Editing a minibinder against a DUF1318 domain-containing protein

Target, a DUF1318 domain-containing protein from Denitratisoma: MKFALTVLLSAATLSTAWAETIDGINYDMGTPPIVVTHHAMGQRFSRLVRFYEAGIIGVDNKGMVAIHPGADQHLTLPQRQIAEKLIDAENHDRESMAMAIADGNGKRDAIPVIRVHLKDRWQKEMKSGWWIQDDKGEWLKKP

Starting binder, 68 residues in three helices: DEEDEDDIELIERIMKMIQYVAKNNEDGDSSFESKMLLYDILRRFIRRLFDGDDDEDDEEFEEFLRNN

Structure prediction before any mutation:
Amino acid sequence: MKFALTVLLSAATLSTAWAETIDGINYDMGTPPIVVTHHAMGQRFSRLVRFYEAGIIGVDNKGMVAIHPGADQHLTLPQRQIAEKLIDAENHDRESMAMAIADGNGKRDAIPVIRVHLKDRWQKEMKSGWWIQDDKGEWLKKP
Amino acid sequence: DEEDEDDIELIERIMKMIQYVAKNNEDGDSSFESKMLLYDILRRFIRRLFDGDDDEDDEEFEEFLRNN
Repeated sequence: MKFALTVLLSAATLSTAWAETIDGINYDMGTPPIVVTHHAMGQRFSRLVRFYEAGIIGVDNKGMVAIHPGADQHLTLPQRQIAEKLIDAENHDRESMAMAIADGNGKRDAIPVIRVHLKDRWQKEMKSGWWIQDDKGEWLKKP
Repeated sequence: DEEDEDDIELIERIMKMIQYVAKNNEDGDSSFESKMLLYDILRRFIRRLFDGDDDEDDEEFEEFLRNN
């Protein structure tokens, strides 16, 4: 009984809910700079969804939001300026998130690794039909 | 009352961020890069409170999206 309970609690804490920790880096820390940055990204997400759904933007192979080349040809200057403001704000927060995770974990040397992991996470969060850029630089609609 | 709850959460985030920046400034081991990061995050957070989000143009662009 005692050993089974101990094993179950350990397995539950490892398997069910915990923040992603990879190579000693906790990607889901709750430090104030991470919380503030994540909240700003969350408030912006519904606007990004409209642009993702319209095929105007996607997520590139560095994890950054970008205007899809096929859509770029059809935007008027005012439309492009609106999209670029949204993109710039989002990408600034994505860069801030990577640096804040490194800083909160005390591992600023790990920023390049953190960027790769966040890129994978953000592309995984894209819905079917939204544009993502693969490792070869080709744009495809996520299956 | 729900609006008051949102304002309280916002104030709490501001206060926690300011306290974190102040604590970091007092930390002798804190790097220049860490200080710059925290100032940038705080500055952008405060700017959004006073200038609003860039999404004020969003309704016009959403109308464009609906019509195309």

The site is mostly helical. Binder helices 1 and 2 cover a nonpolar patch around target P32, P33 and V36, with H39 at its edge. Helix 2 also runs along target H92, D93, S96, M99, A100 and D103. Helix 3 and the acidic loop before it face target R47 and R50 and the nearby hydrophobic F51, I56 and I82.

All structures and binding outcomes here are computed predictions, with no experimental measurements behind them. Each variant is made from the parent sequence, meaning the best design so far, and is compared with it.

The first variant changes E to S at position 3 and F to L at position 45. Binder E3 has no steady contact with the target, while F45, in helix 2, rests against target V36. The variant is predicted to bind better and becomes the parent sequence, carrying both edits forward. S3 makes no steady contact either, and L45 still meets V36. Binder R44 gains a hydrogen bond to target S96 and no longer sits close to the target's own R44. Binder R48 takes over from R13 in hydrogen bonding to target H39, and binder K16 loses its packing with target P32. The smaller leucine may let helix 2 settle more comfortably, but the two edits cannot be credited separately.

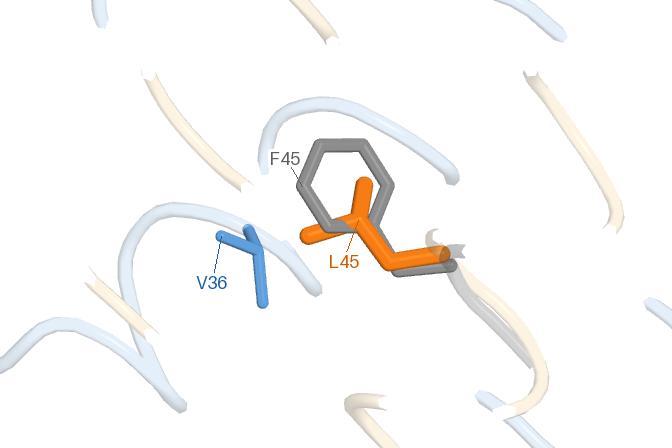
F to L at position 45 beside target V36, with the old side chain in gray, the new one in orange and the target in blue. These views use one predicted model apiece and draw its polar contacts as dashes; only those that persist from model to model count as bonds in the text.

The next variant changes F to H at position 61 in helix 3, where the phenylalanine lies against target F51 and I56. It is predicted to bind far worse, and no reliable bound arrangement emerges. Histidine keeps a flat ring but is much more polar, which probably suits this hydrophobic patch poorly.

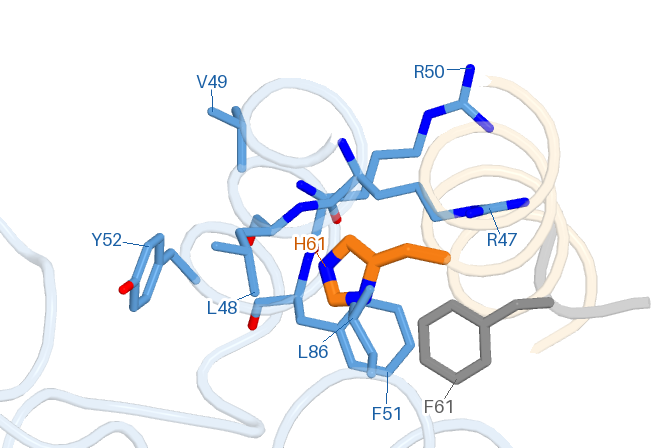
F to H at position 61, overlaid on the parent's pose, with target residues including R47, R50 and F51.

In helix 2, a variant changes L to M at position 37. The leucine nestles against target S96, M99 and A100. Predicted binding is far worse, and the binder cannot be placed with confidence. Both side chains are hydrophobic, so the likely issue is shape: branched leucine may fit here in a way that the longer, more flexible methionine does not.

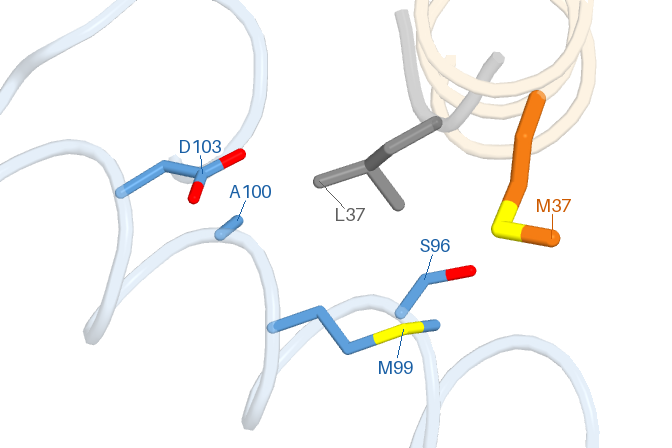
L to M at position 37, overlaid on the parent's pose, with target S96, M99, A100 and D103.

Another variant pairs L to P at position 10 with D to F at position 58. Binder L10 has no steady target contact, while D58 forms a salt bridge with target R47. The pair is predicted to bind far worse and gives no dependable complex. Proline could disrupt helix 1 because it lacks a backbone hydrogen bond donor, and phenylalanine removes a charge partner for R47. Either or both may be responsible.

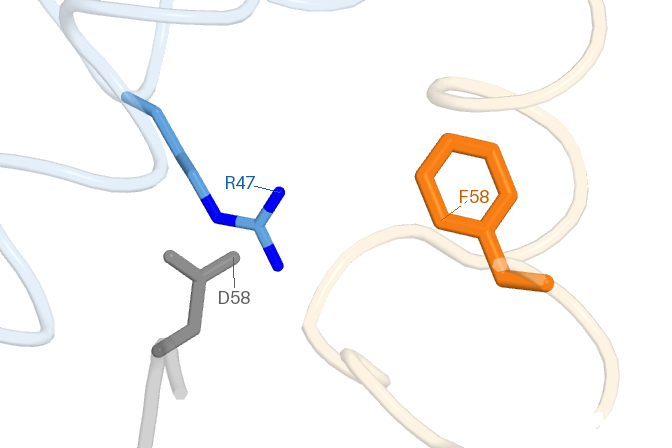
D to F at position 58, overlaid on the parent's pose, with target R47.

Near the end of helix 3, the next edit is L to W at position 65, where the leucine leans on target R50. This variant is predicted to bind about as well as the parent sequence and is not kept. The tryptophan reaches target F51, A54 and I56 as well as R50, while binder I41 loses contact with target S96. The broader coverage brings no clear predicted benefit.

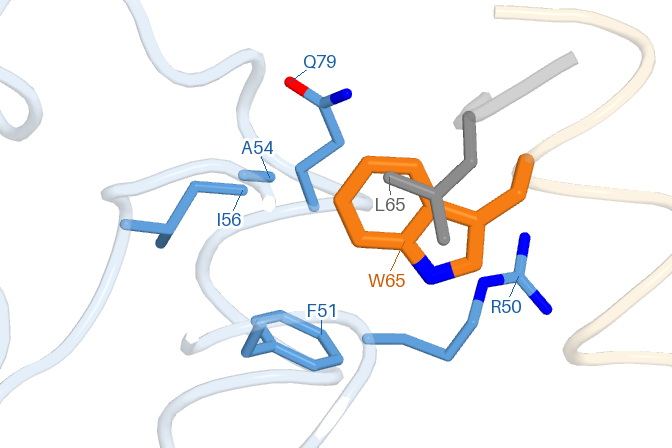
L to W at position 65, with target R50, F51, A54, I56 and Q79.

The following variant changes R to I at position 44. This binder arginine lies along target H92, forms a salt bridge with D93 and hydrogen bonds to S96. The variant is predicted to bind far worse, with its position on the target left uncertain. Isoleucine is short and nonpolar and can make neither polar interaction, which plausibly accounts for the loss.

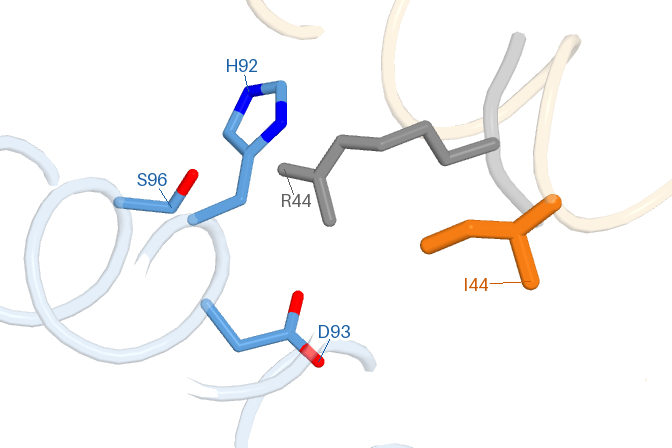
R to I at position 44, overlaid on the parent's pose, with target H92, D93 and S96.

Also in helix 2 is the edit E to D at position 33, a residue linked to target R108 by a backbone hydrogen bond. Modelled binding is far worse, and there is no trustworthy complex to inspect. The charge is unchanged and a backbone bond need not depend on the side chain, so the contacts do not explain this. Aspartate's weaker tendency to form helices is one possible cause.

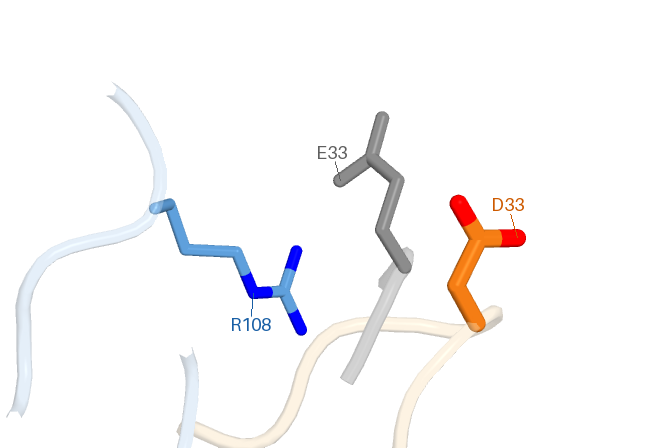
E to D at position 33, with target R108.

The next variant combines L to F at position 37 with R to K at position 44. Binder L37 touches target S96, M99 and A100, and binder R44 engages target H92, D93 and S96. It is predicted to bind far worse and finds no convincing placement. Phenylalanine may be the wrong shape, as methionine seems to be, and lysine keeps the charge but lacks arginine's reach and forked hydrogen bonding group. Their separate effects are unknown.

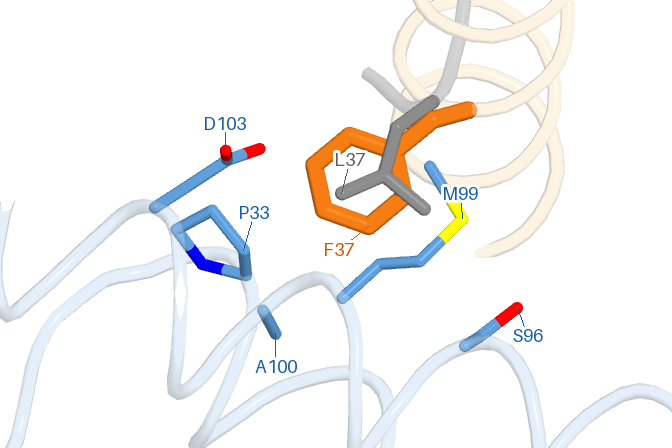
L to F at position 37, with target P33, S96, M99, A100 and D103.

Between those positions, a variant changes D to E at position 40, where the aspartate hydrogen bonds to target H92. It is predicted to bind far worse, and its contacts cannot be read reliably. The extra methylene group may carry the carboxylate past the spot where it can meet the histidine.

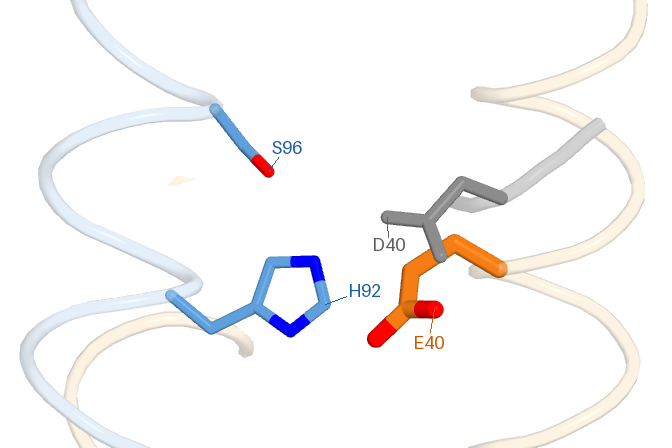
D to E at position 40, overlaid on the parent's pose, with target H92 and S96.

Back in helix 3, a variant changes E to A at position 60 and F to L at position 61. Binder E60 has no steady partner, and F61 contacts target F51 and I56. Predicted binding is about the same, so the parent sequence stays. A60 makes no steady contact, L61 sits against target R47, F51 and I82, and binder D57 gains a salt bridge to target K85. Taken with the histidine variant, this suggests that position 61 needs hydrophobicity more than a ring, although leucine is seen only alongside A60.

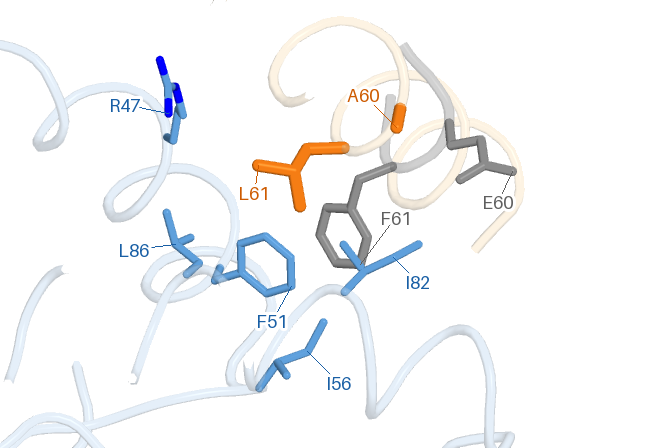
F to L at position 61 and E to A at position 60, with target R47, F51, I56, I82 and L86.

The next pair is D to E at position 6 and D to G at position 54. Binder D6 makes no steady target contact, while D54, in the acidic loop, forms a salt bridge with target R47. The variant is predicted to bind far worse and lacks a well-defined bound position. Glycine removes that charge and may loosen the loop, though a contribution from position 6 cannot be excluded.

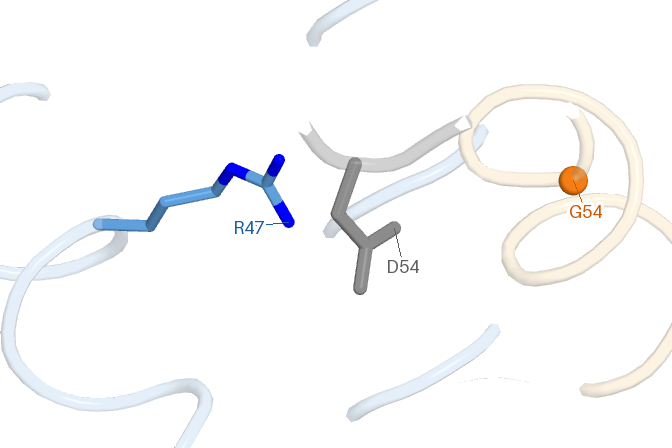
D to G at position 54, overlaid on the parent's pose, with target R47.

In helix 2, a variant changes S to A at position 34, where the serine hydrogen bonds to target D103. The prediction is for far worse binding, with no reliable model of the complex. Alanine differs only in lacking the hydroxyl and is well suited to helices, so the missing hydrogen bond is the likely cause.

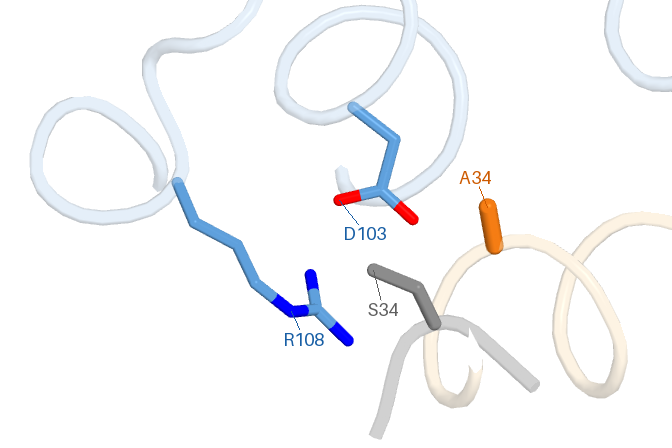
S to A at position 34, overlaid on the parent's pose, with target D103 and R108.

In helix 1, a variant changes R to Y at position 13, where the arginine rests on target V36 and H39. It is predicted to bind better and becomes the parent sequence. The tyrosine keeps those contacts and adds target V35. Binder E9 now touches and hydrogen bonds to target H39, and binder F64 reaches target L75. An aromatic ring probably suits this surface of valines and histidine better than a flexible, charged side chain does.

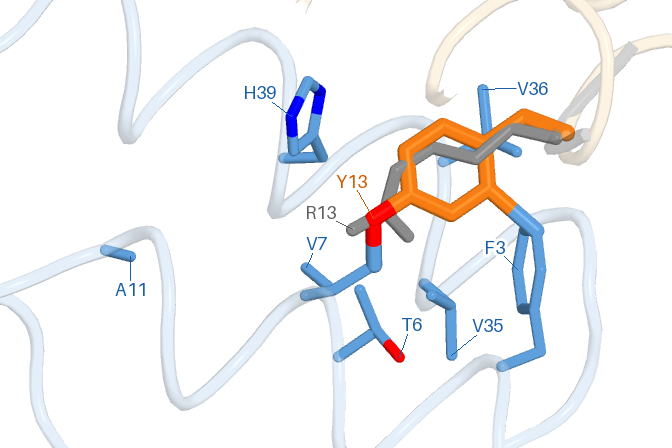
R to Y at position 13, with target residues including V35, V36 and H39.

One turn along, the edit is K to A at position 16, where the lysine only grazes target P32. Predicted binding is essentially unchanged, and the edit is not carried forward. The alanine sits against P32, and the lysine's length and charge appear to contribute little.

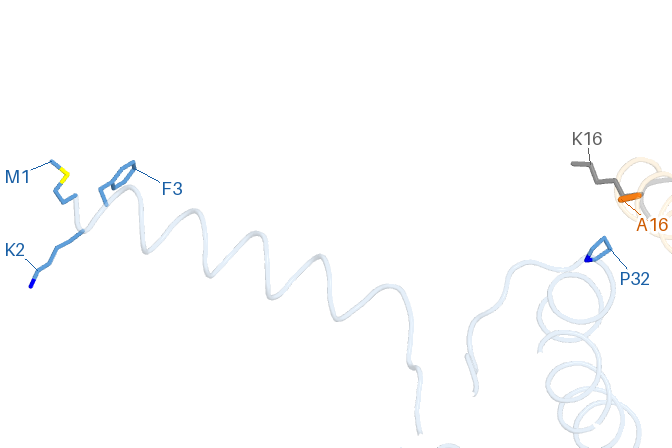
K to A at position 16, with target M1, K2, F3 and P32.

In the loop before helix 2, a variant changes S to K at position 31. The serine makes only glancing contact with target R108. This variant is predicted to bind about equally well, leaving the parent sequence in place. The lysine has no steady target contact, so it may avoid the like charge of R108 by pointing into solvent.

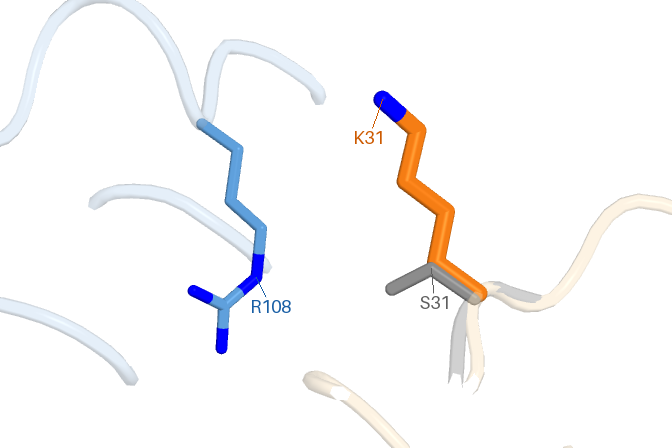
S to K at position 31, with target R108.

In the acidic loop, the next edit is D to S at position 57, which has no steady target contact in the current parent sequence. Computed binding stays about level, and the edit is not kept. The serine brushes target I82, and binder L65 picks up target F51 and I56. This particular negative charge seems dispensable.

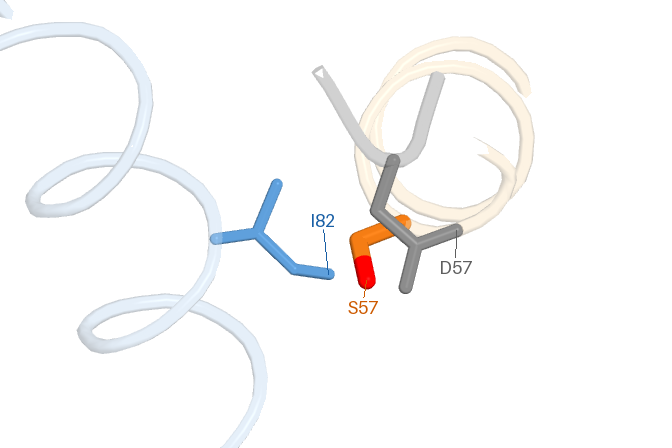
D to S at position 57, with target I82.

Another variant changes K to W at position 16 and F to Y at position 64. Binder K16 lightly touches target P32, and F64 lies against target I56, L75 and Q79. It is predicted to bind much like the parent sequence, and neither edit is retained. W16 spreads over target T31, P32 and V35, whereas Y64 has no steady contact, and binder L65 trades target R50 for I56. A gain at one position may offset a loss at the other, or both may matter little.

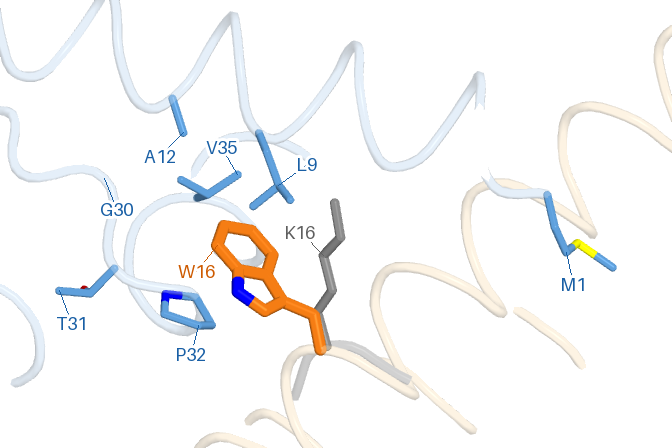
K to W at position 16, with target residues including T31, P32 and V35.

The best design overall carries E to S at position 3, R to Y at position 13 and F to L at position 45. It is predicted to bind far better than the starting binder, and its interface is modelled with confidence.

Final sequence: DESDEDDIELIEYIMKMIQYVAKNNEDGDSSFESKMLLYDILRRLIRRLFDGDDDEDDEEFEEFLRNN

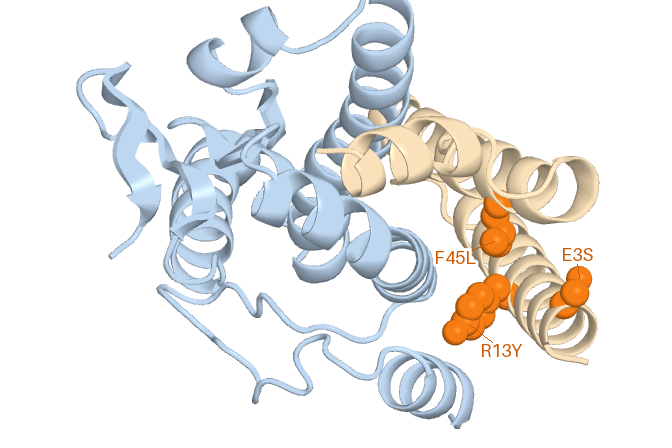
The whole final complex, with the target in pale blue, the binder in pale orange and the side chains that differ from the start as orange spheres.

The predictions favor a close fit along binder helix 2: a hydroxyl at position 34 for target D103 and R108, leucine at 37 for S96, M99 and A100, aspartate at 40 for H92, and arginine at 44 for H92 and D93. Glutamate is preferred to aspartate at binder position 33, beside target R108. Even edits that preserve charge or hydrophobicity can be costly along this face.

Around target P32, P33, V35 and V36, the favored design presents a largely nonpolar surface of binder M17, Y20, L38, I41 and L45, though of these only position 45 is varied. Tyrosine is preferred to arginine at position 13, and binder E9 and R48 supply hydrogen bonds to target H39. Helix 3 is predicted to need a hydrophobic side chain at position 61 against target F51, and it offers the acidic D58 and E62 to target R47 and R50.

Binder positions 16, 31, 57 and 65 tolerate the edits tried, with no predicted reward for extra bulk. The predictions argue against changing side-chain length or shape at positions 33, 37 and 40, removing the polar groups at 34 and 44, or placing a polar ring at 61. Less certainly, since the evidence comes from paired edits, they also argue against proline within helix 1 and against removing the acidic residues that pair with target R47.